Reshaping an antibody interface against a Xanthomonas antitoxin domain

The target is a Xanthomonas protein containing an antitoxin Xre/MbcA/ParS-like toxin-binding domain: MPSHPVPAPGQDAAILQLAGLLVPSQEATRWFHHDPIHELGGWTAAQLSRMQRQTQVIAFLQAVLRGERD

The starting binder is an antibody Fv: VH: EVQLVQSGAEVKKPGESLKISCKGSGYNSDNSMFGWVRQMPGKGLEWMGDILLGRSYITYSEKFKVQVTISADKSISTAYLQWSSLKASDTAMYYCARRNIFRLRGSGTYSYYWGQGTLVTVSS VL: DIVMTQTPLSLSVTPGQPASISCRSSQSLLGSNGKSSLHWYLQKPGQSPQLLIYKASNRFSGVPDRFSGSGSGTDFTLKISRVEAEDVGVYYCSQHREYPFTFGQGTKVEIK

A model of the two together, with the target as the first chain:
């Protein structure tokens, strides 16, 4: 029986919840896996999560909600 | 064209409730953050809070958090500011202001538009 | 909270002369994108505020080019190269770097 990684606790869920404020949930999931974040070195949110940098992704999304991204 | 139309002036007594509105024109309300700003007579501007219209994501200034309720009705592109019990010190001009926020992979022209204001007068 | 301090609070200008308004923040407004979340507004007499400059230096749509903004971090300036009668009113800066969003006290600009 193949073992699946346990999803990262709360922080990936918080990332997807915040992204879901900005786009529909399916689009948030695609963004999480596929879209480079220029402000964070061009990594995707999924890559940053694997690097234990989820708090930077959360801070980035909060900045978008405040209007920092043009 | 983005326009914000606020409800009309109100004259109220202390202890009465009040709900004022700000209606935006436009089709893509999911990208719209509506803020409320108070201007007391002869004074400057104070940010009270904002709401992301389509998601009911609300952020309050701590000063106003227990004094007012911010809400929205996405179906009519309208944000609301509400008091359960008005005080004389609530006498002020109340502006709504709309800013866009951009999608996670997109860009666009920054916008920030203000409504005409709603004068609220609370006196016994 | 980030405190925004404007100087001067009042300014009387001869028509056609330049004007300059300073805005200072108690904390850096610089975001990770290299831009400062500092905005300028004009409230003309009897009117609602209107956006002039966003993110320190960008003129909003329809704003005449005699208005310019500069600065980064904590120290910002709004300049009007040649003041006209329609420029009278109260100028505010605001920061959107952190909640709660805050405004400067305002600078009243008059024609003498």
């Amino acid at each position: 029986m193949p073992s699946h990684p346990v999803p990262a606790p709360g922080q990936d869920a918080a990332i997807l919840q915040l992204a879901g404020l900005l786009v529909p949930s399916q689009e948030a999931t695609r963004w999480f896996h596929h879209d480079p974040i220029h402000e964070l070195g061009g990594w995707t949110a999924a890559q940053l999560s694997r690097m234990q940098r989820q708090t930077q992704v959360i801070a980035f999304l909060q900045a978008v909600l405040r209007g920092e991204r043009d | 064209e983005v326009q914000l139309v606020q409800s009309g002036a109100e004259v109220k007594k202390p202890g009465e409730s009040l709900k004022i509105s700000c209606k935006g024109s436009g089709y893509n309300s999911d990208n719209s953050m509506f803020g409320w700003v108070r201007q007391m007579p002869g004074k400057g501007l104070e940010w009270m809070g904002d709401i992301l219209l389509g998601r009911s994501y609300i952020t309050y200034s701590e000063k106003f958090k227990v004094q007012v309720t911010i809400s929205a009705d996405k179906s009519i592109s309208t944000a609301y500011l509400q008091w359960s019990s008005l005080k004389a010190s609530d006498t002020a001009m109340y502006y709504c202001a709309r800013r866009n926020i951009f999608r996670l992979r997109g860009s666009g022209t920054y916008s920030y538009y203000w409504g005409q204001g709603t004068l609220v007068t609370v006196s016994s | 909270d980030i405190v925004m301090t404007q100087t001067p609070l009042s300014l009387s200008v001869t028509p056609g002369q330049p004007a300059s308004i300073s805005c200072r923040s108690s904390q850096s407004l610089l975001g990770s994108n290299g831009k400062s979340s500092l905005h300028w507004y004009l409230q003309k007499p009897g009117q609602s505020p209107q956006l002039l400059i966003y993110k320190a230096s960008n003129r909003f749509s329809g704003v005449p080019d005699r208005f310019s903004g500069s600065g980064s971090g904590t120290d910002f300036t709004l300049k009007i190269s040649r003041v006209e009668a329609e420029d009278v009113g109260v100028y505010y800066c605001s920061q959107h770097r952190e909640y709660p969003f805050t405004f400067g006290q305002g600078t009243k600009v008059e024609i003498k």

The target's site combines a hydrophobic helical patch, including Leu21, Leu22, Trp31 and Leu65, with a charged tail from Arg66 to Asp70. Antibody residues are marked heavy-chain or light-chain, unmarked residues are the target's, and numbering is sequential along each chain. All structures and outcomes are computed, so experiments might show something different.

1. The first round tries heavy-chain I101V+R103G+Y112E with light-chain S37I. Heavy-chain Ile101 rests on Leu22 and Leu65, heavy-chain Arg103 pairs with Glu27, heavy-chain Tyr112 has no steady partner, and light-chain Ser37 grazes Glu68. The variant should bind less tightly than the start, which remains the current lead. The new isoleucine meets Glu68, but the lost salt bridge and thinner leucine packing may outweigh that.

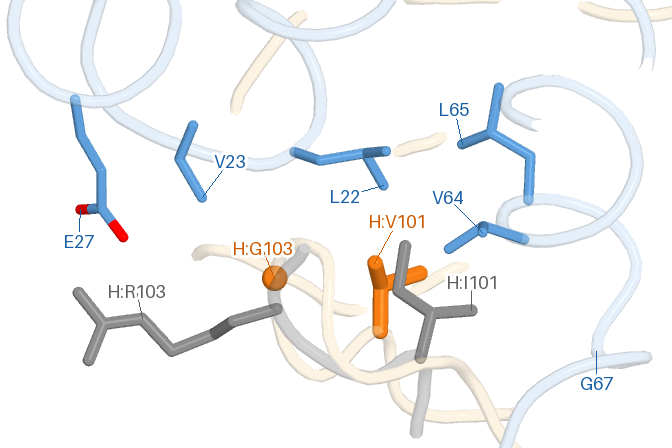
Heavy-chain R103G+I101V near Leu22, Glu27 and Leu65, with old side chains gray, new ones orange and target residues blue. Here and below, any dashes link polar atoms that lie close in one sampled model; a bond that most other predictions lack is treated as absent in the text.

2. Heavy-chain F102S replaces a phenylalanine lying against Arg69 and Asp70. This form is predicted to grip more tightly and becomes the current lead. Serine keeps the Arg69 contact and hydrogen-bonds to Asp70 through both backbone and side chain. A small polar residue probably suits the charged tail better than an aromatic ring.

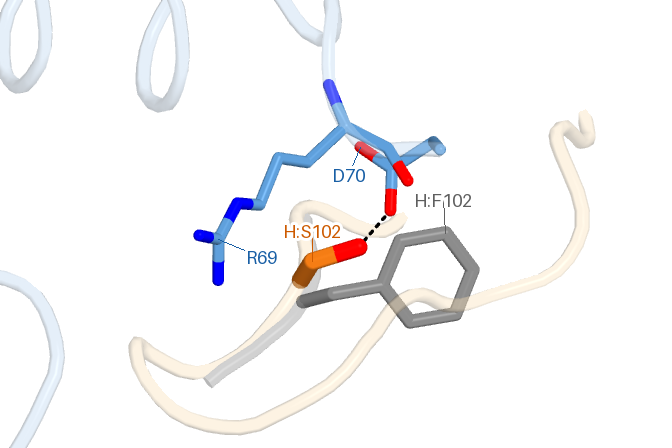
Heavy-chain F102S beside Arg69 and Asp70.

3. Heavy-chain R55F+I101P+S102W+L104D changes residues touching, respectively, Leu21, Leu22 and Leu65, the tail, and the patch around Trp31. Predicted binding is far worse than the current lead's, and the swaps are dropped. No reliable pose emerges. Placing aspartate in a hydrophobic patch is one plausible cost among several.

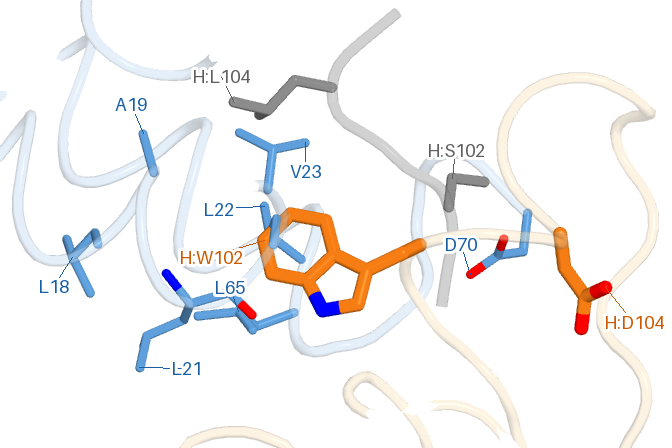
Heavy-chain S102W+L104D laid onto the earlier design's pose, near Ala19, Leu22 and Asp70.

4. Next comes heavy-chain L52I+S102P+S107H with light-chain F101Y. In order, the old residues contact Leu21, bond to Asp70, brush Arg69 and lean on Arg66. The variant should bind far less tightly, so the current lead stays. Proline shifts toward Leu22 and Leu65, and the new isoleucine scarcely reaches Leu21. Proline lacks serine's hydroxyl and backbone NH, which may contribute.

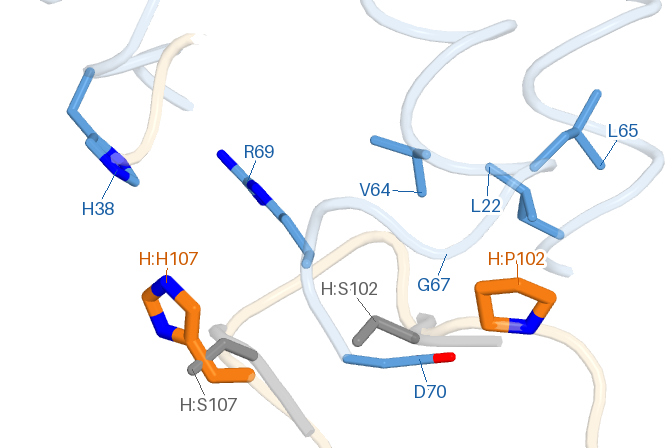
Heavy-chain S102P+S107H with Leu22, Leu65, Arg69 and Asp70.

5. Heavy-chain R103Y+L104V joins light-chain S37D+Y99D. The old heavy-chain pair covers Val23 and the Trp31 patch, while the light-chain pair grazes Glu68 and rests on Arg66. This form is expected to grip far less tightly and is discarded. Its placement is uncertain, though an aspartate near Glu68 could be repelled, and valine may underfill the patch.

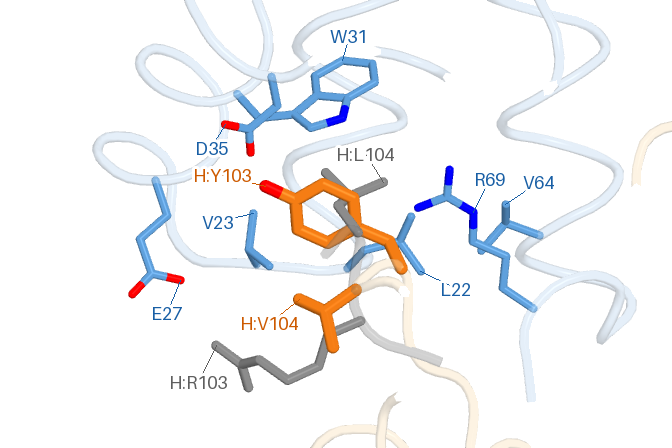
Heavy-chain L104V+R103Y near Leu22, Val23, Glu27 and Trp31.

6. Heavy-chain Y57M replaces a tyrosine spanning Leu21 and Leu65. Computed binding is far worse than the current lead's, so tyrosine stays. Methionine reaches both leucines, but heavy-chain Leu52 loses Leu21 and heavy-chain Arg99 loses its bond to the Leu65 backbone. The rigid ring may brace its neighbours in a way a flexible chain cannot.

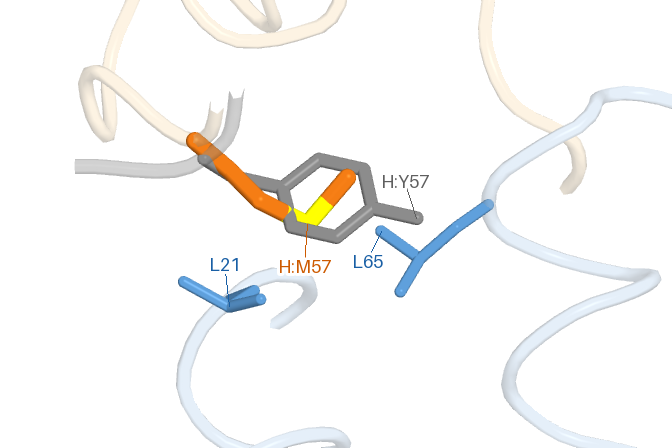
Heavy-chain Y57M with Leu21 and Leu65.

7. Heavy-chain L104I comes with light-chain E98W. The leucine nestles among Ala19, Leu22, Val23 and Trp31, while the glutamate only skims Arg66. The variant should bind far less tightly and is set aside. Isoleucine keeps most contacts, trading Val23 for Leu61, and tryptophan finds no steady partner. The contacts do not explain so large a loss.

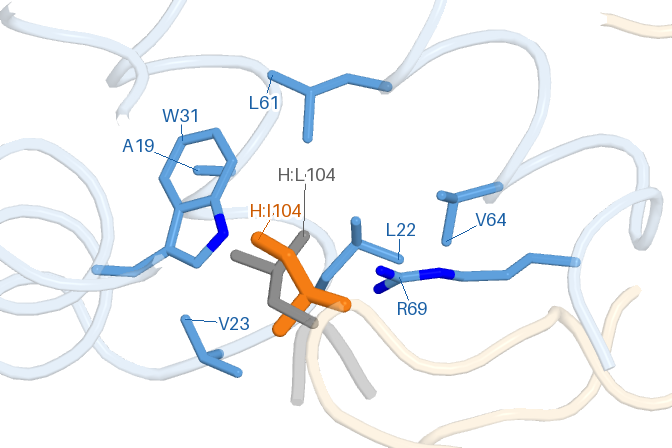
Heavy-chain L104I among Ala19, Leu22, Val23, Trp31 and Leu61.

8. Heavy-chain N31Y+S102W+Y112S accompanies light-chain N33D. Heavy-chain Asn31 brushes Leu22, heavy-chain Ser102 bonds to Asp70, heavy-chain Tyr112 has no steady contact, and light-chain Asn33 bonds to the Glu68 backbone. This form is predicted to grip far less tightly, leaving the current lead in place. Without a dependable pose, tryptophan's bulk and an added acid near Glu68 are only suspects.

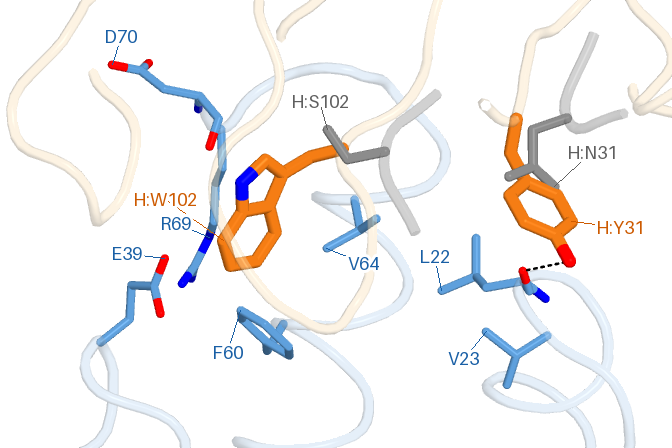
Heavy-chain S102W+N31Y near Leu22, Val23, Arg69 and Asp70.

9. Heavy-chain Y57L+I101R+L104E is paired with light-chain R97Y. The three heavy-chain residues cover the hydrophobic patch, and light-chain Arg97 forms a salt bridge with Glu68. Modelled binding is far worse than the current lead's, and nothing is kept. The variant has no convincing placement, perhaps because it brings charges to a nonpolar surface while removing a charge partner from the tail.

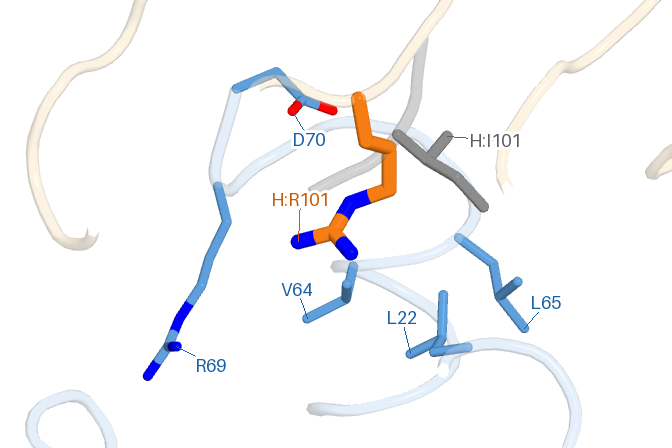
Heavy-chain I101R laid onto the earlier design's pose, near Leu22, Val64 and Leu65.

10. Heavy-chain R55K swaps an arginine that lies on Leu21 and bonds to its backbone. The variant should bind about as well as the current lead, which is retained. Lysine still rests on Leu21 and bonds to the Gly20 backbone instead, suggesting that either long, basic side chain serves.

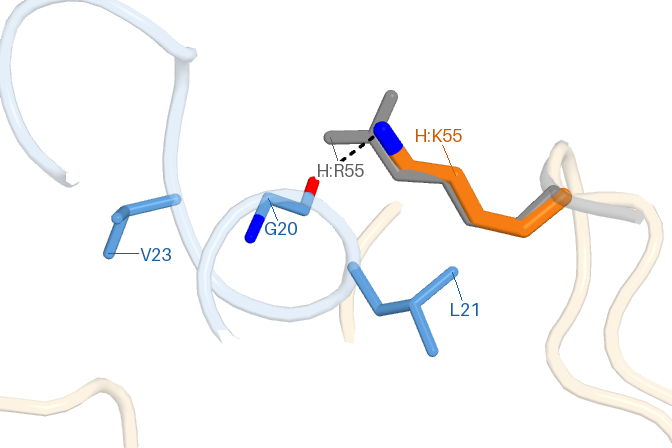
Heavy-chain R55K beside Gly20, Leu21 and Val23.

11. Light-chain S37K lengthens the serine that grazes Glu68. This form is predicted to grip far less tightly and is dropped. Lysine contacts Glu68 and bonds to its backbone, but light-chain Lys55 loses its own bond there and light-chain Arg97 loses its salt bridge. The added positive charge probably competes with established partners.

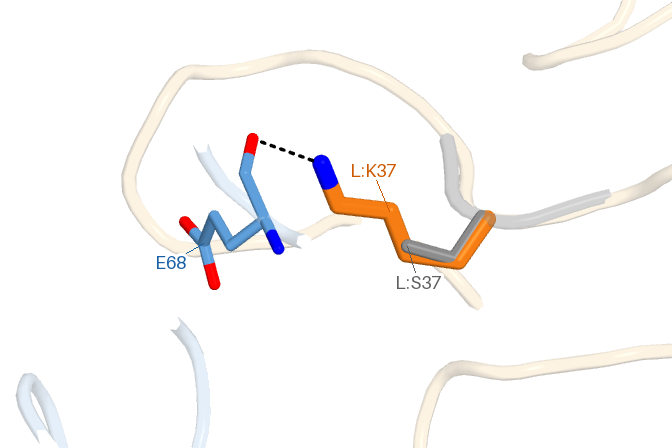
Light-chain S37K beside Glu68.

12. Heavy-chain R99W+S102D replaces the arginine bonded to the Leu65 and Arg66 backbones and the serine bonded to Asp70. Predicted binding is far worse, so the current lead stands. Tryptophan preserves the backbone bonds, and aspartate gains a salt bridge with Arg69 but no longer bonds to Asp70. Repulsion from Asp70 or the ring's bulk may outweigh the new bridge.

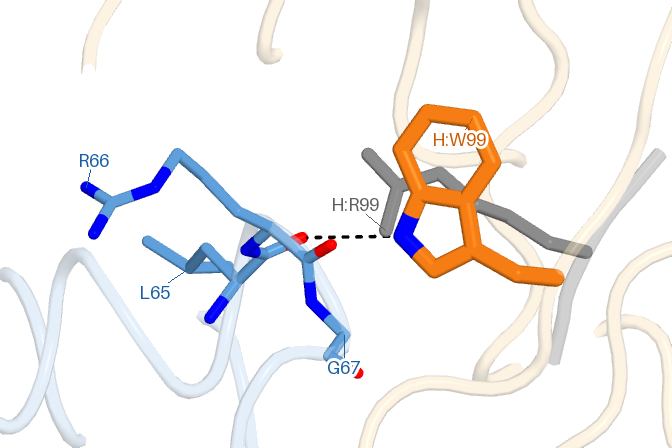
Heavy-chain R99W with Leu65, Arg66 and Gly67.

13. Heavy-chain G108H joins light-chain S37I. The glycine skims Arg69 and Asp70, and the serine skims Glu68. The variant should bind more tightly and becomes the current lead. Histidine settles against Asp70 and isoleucine against Glu68. Light-chain Lys35 regains a salt bridge with Asp70, although heavy-chain Ser102 loses its bonds there. Closer packing around the tail may explain the gain, but neither swap is tested alone.

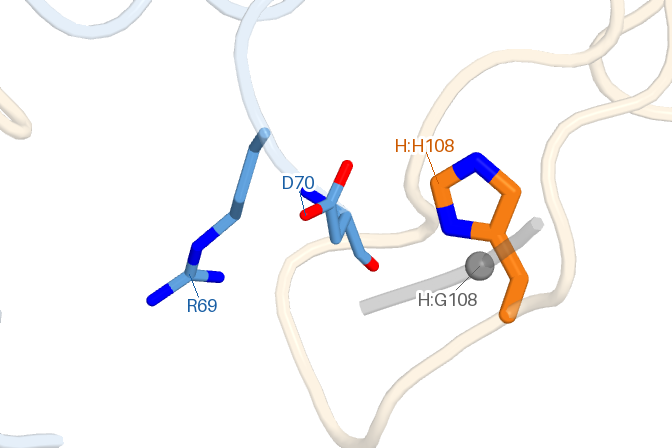
Heavy-chain G108H beside Arg69 and Asp70.

14. Heavy-chain R55K+I101V+S107R+H108G changes residues that, in order, hold Leu21, cover Leu22 and Leu65, brush Asp70 and press against Asp70. This form is predicted to grip more tightly and becomes the current lead. Lysine and valine keep their predecessors' packing partners, while the new arginine takes over Asp70 from the removed histidine. Heavy-chain Ser102 now bonds to the Val64 and Gly67 backbones. That reseating may be the benefit, though no single swap can claim it.

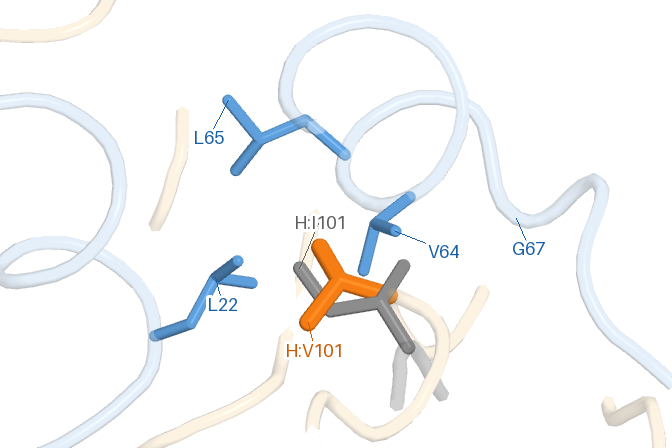
Heavy-chain I101V with Leu22, Val64, Leu65 and Gly67.

15. Heavy-chain S102T adds a methyl group to a serine bonded to the backbones of Val64, Gly67, Glu68 and Arg69. Computed binding is worse than the current lead's, so serine stays. Of those bonds, threonine keeps only the one to Arg69, and it now leans on Asp70. Its branch probably fits poorly in this turn of the target.

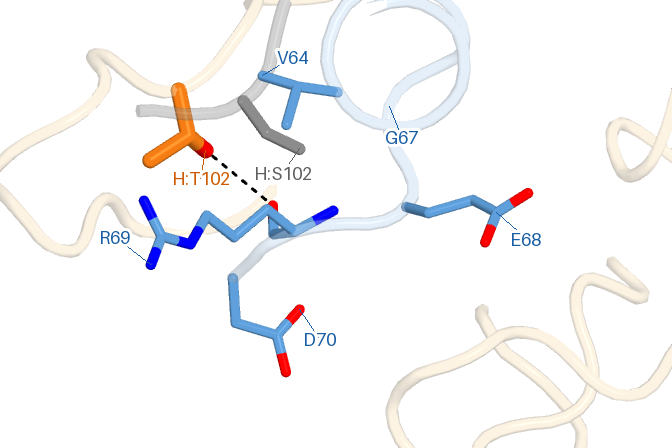
Heavy-chain S102T near Val64 and Gly67 through Asp70.

16. Heavy-chain S102V+Y110L replaces the same serine and a tyrosine that grazes Gly67. The variant should bind less tightly than the current lead and is not kept. Valine rests on Arg69 and Asp70 without serine's hydrogen bonds, and leucine makes no steady contact. Losing those bonds is a likely cost, although the leucine may contribute.

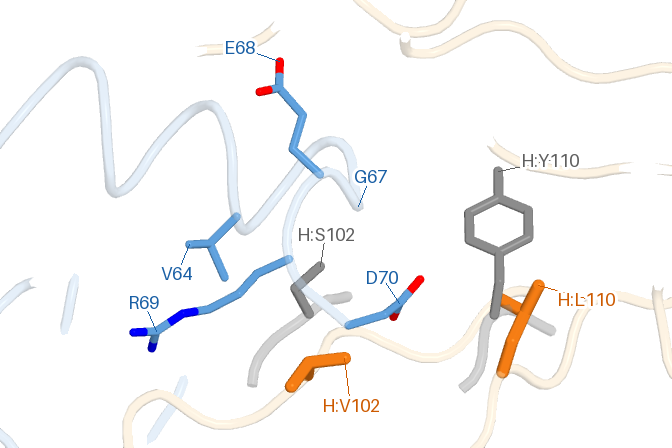
Heavy-chain S102V+Y110L near Val64 and Gly67 through Asp70.

The best design comes from round 14 and is predicted to bind far better than the start. It carries heavy-chain R55K+I101V+F102S+S107R and light-chain S37I: VH: EVQLVQSGAEVKKPGESLKISCKGSGYNSDNSMFGWVRQMPGKGLEWMGDILLGKSYITYSEKFKVQVTISADKSISTAYLQWSSLKASDTAMYYCARRNVSRLRGRGTYSYYWGQGTLVTVSS VL: DIVMTQTPLSLSVTPGQPASISCRSSQSLLGSNGKSILHWYLQKPGQSPQLLIYKASNRFSGVPDRFSGSGSGTDFTLKISRVEAEDVGVYYCSQHREYPFTFGQGTKVEIK

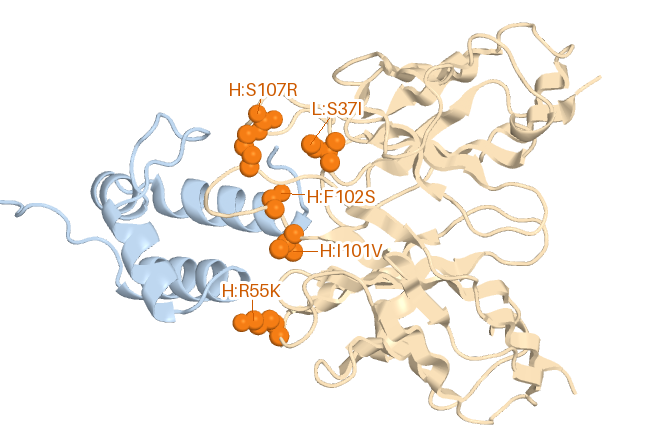
The final complex, with the target pale blue, the binder pale orange and side chains that differ from the start as orange spheres.

The predictions favor nonpolar cover for the helical patch: an aromatic ring at heavy-chain 57, valine or isoleucine at heavy-chain 101, and leucine at heavy-chain 104, although the last two positions are changed only alongside others. At the edge, heavy-chain Leu52 and either lysine or arginine at heavy-chain 55 hold Leu21.

Along the tail, they favor hydrogen bonds to the target's backbone, from a small, unbranched serine at heavy-chain 102 and from heavy-chain Arg99, light-chain Asn33 and light-chain Lys55. Light-chain Arg97 supplies the charge partner for Glu68, while light-chain Ile37 and heavy-chain Arg107 add packing against Glu68 and Asp70.

They disfavor methionine at heavy-chain 57, bulk or branching at heavy-chain 102, lysine at light-chain 37 and, less certainly, charges in the hydrophobic patch. A new contact here is best judged together with the contacts it displaces.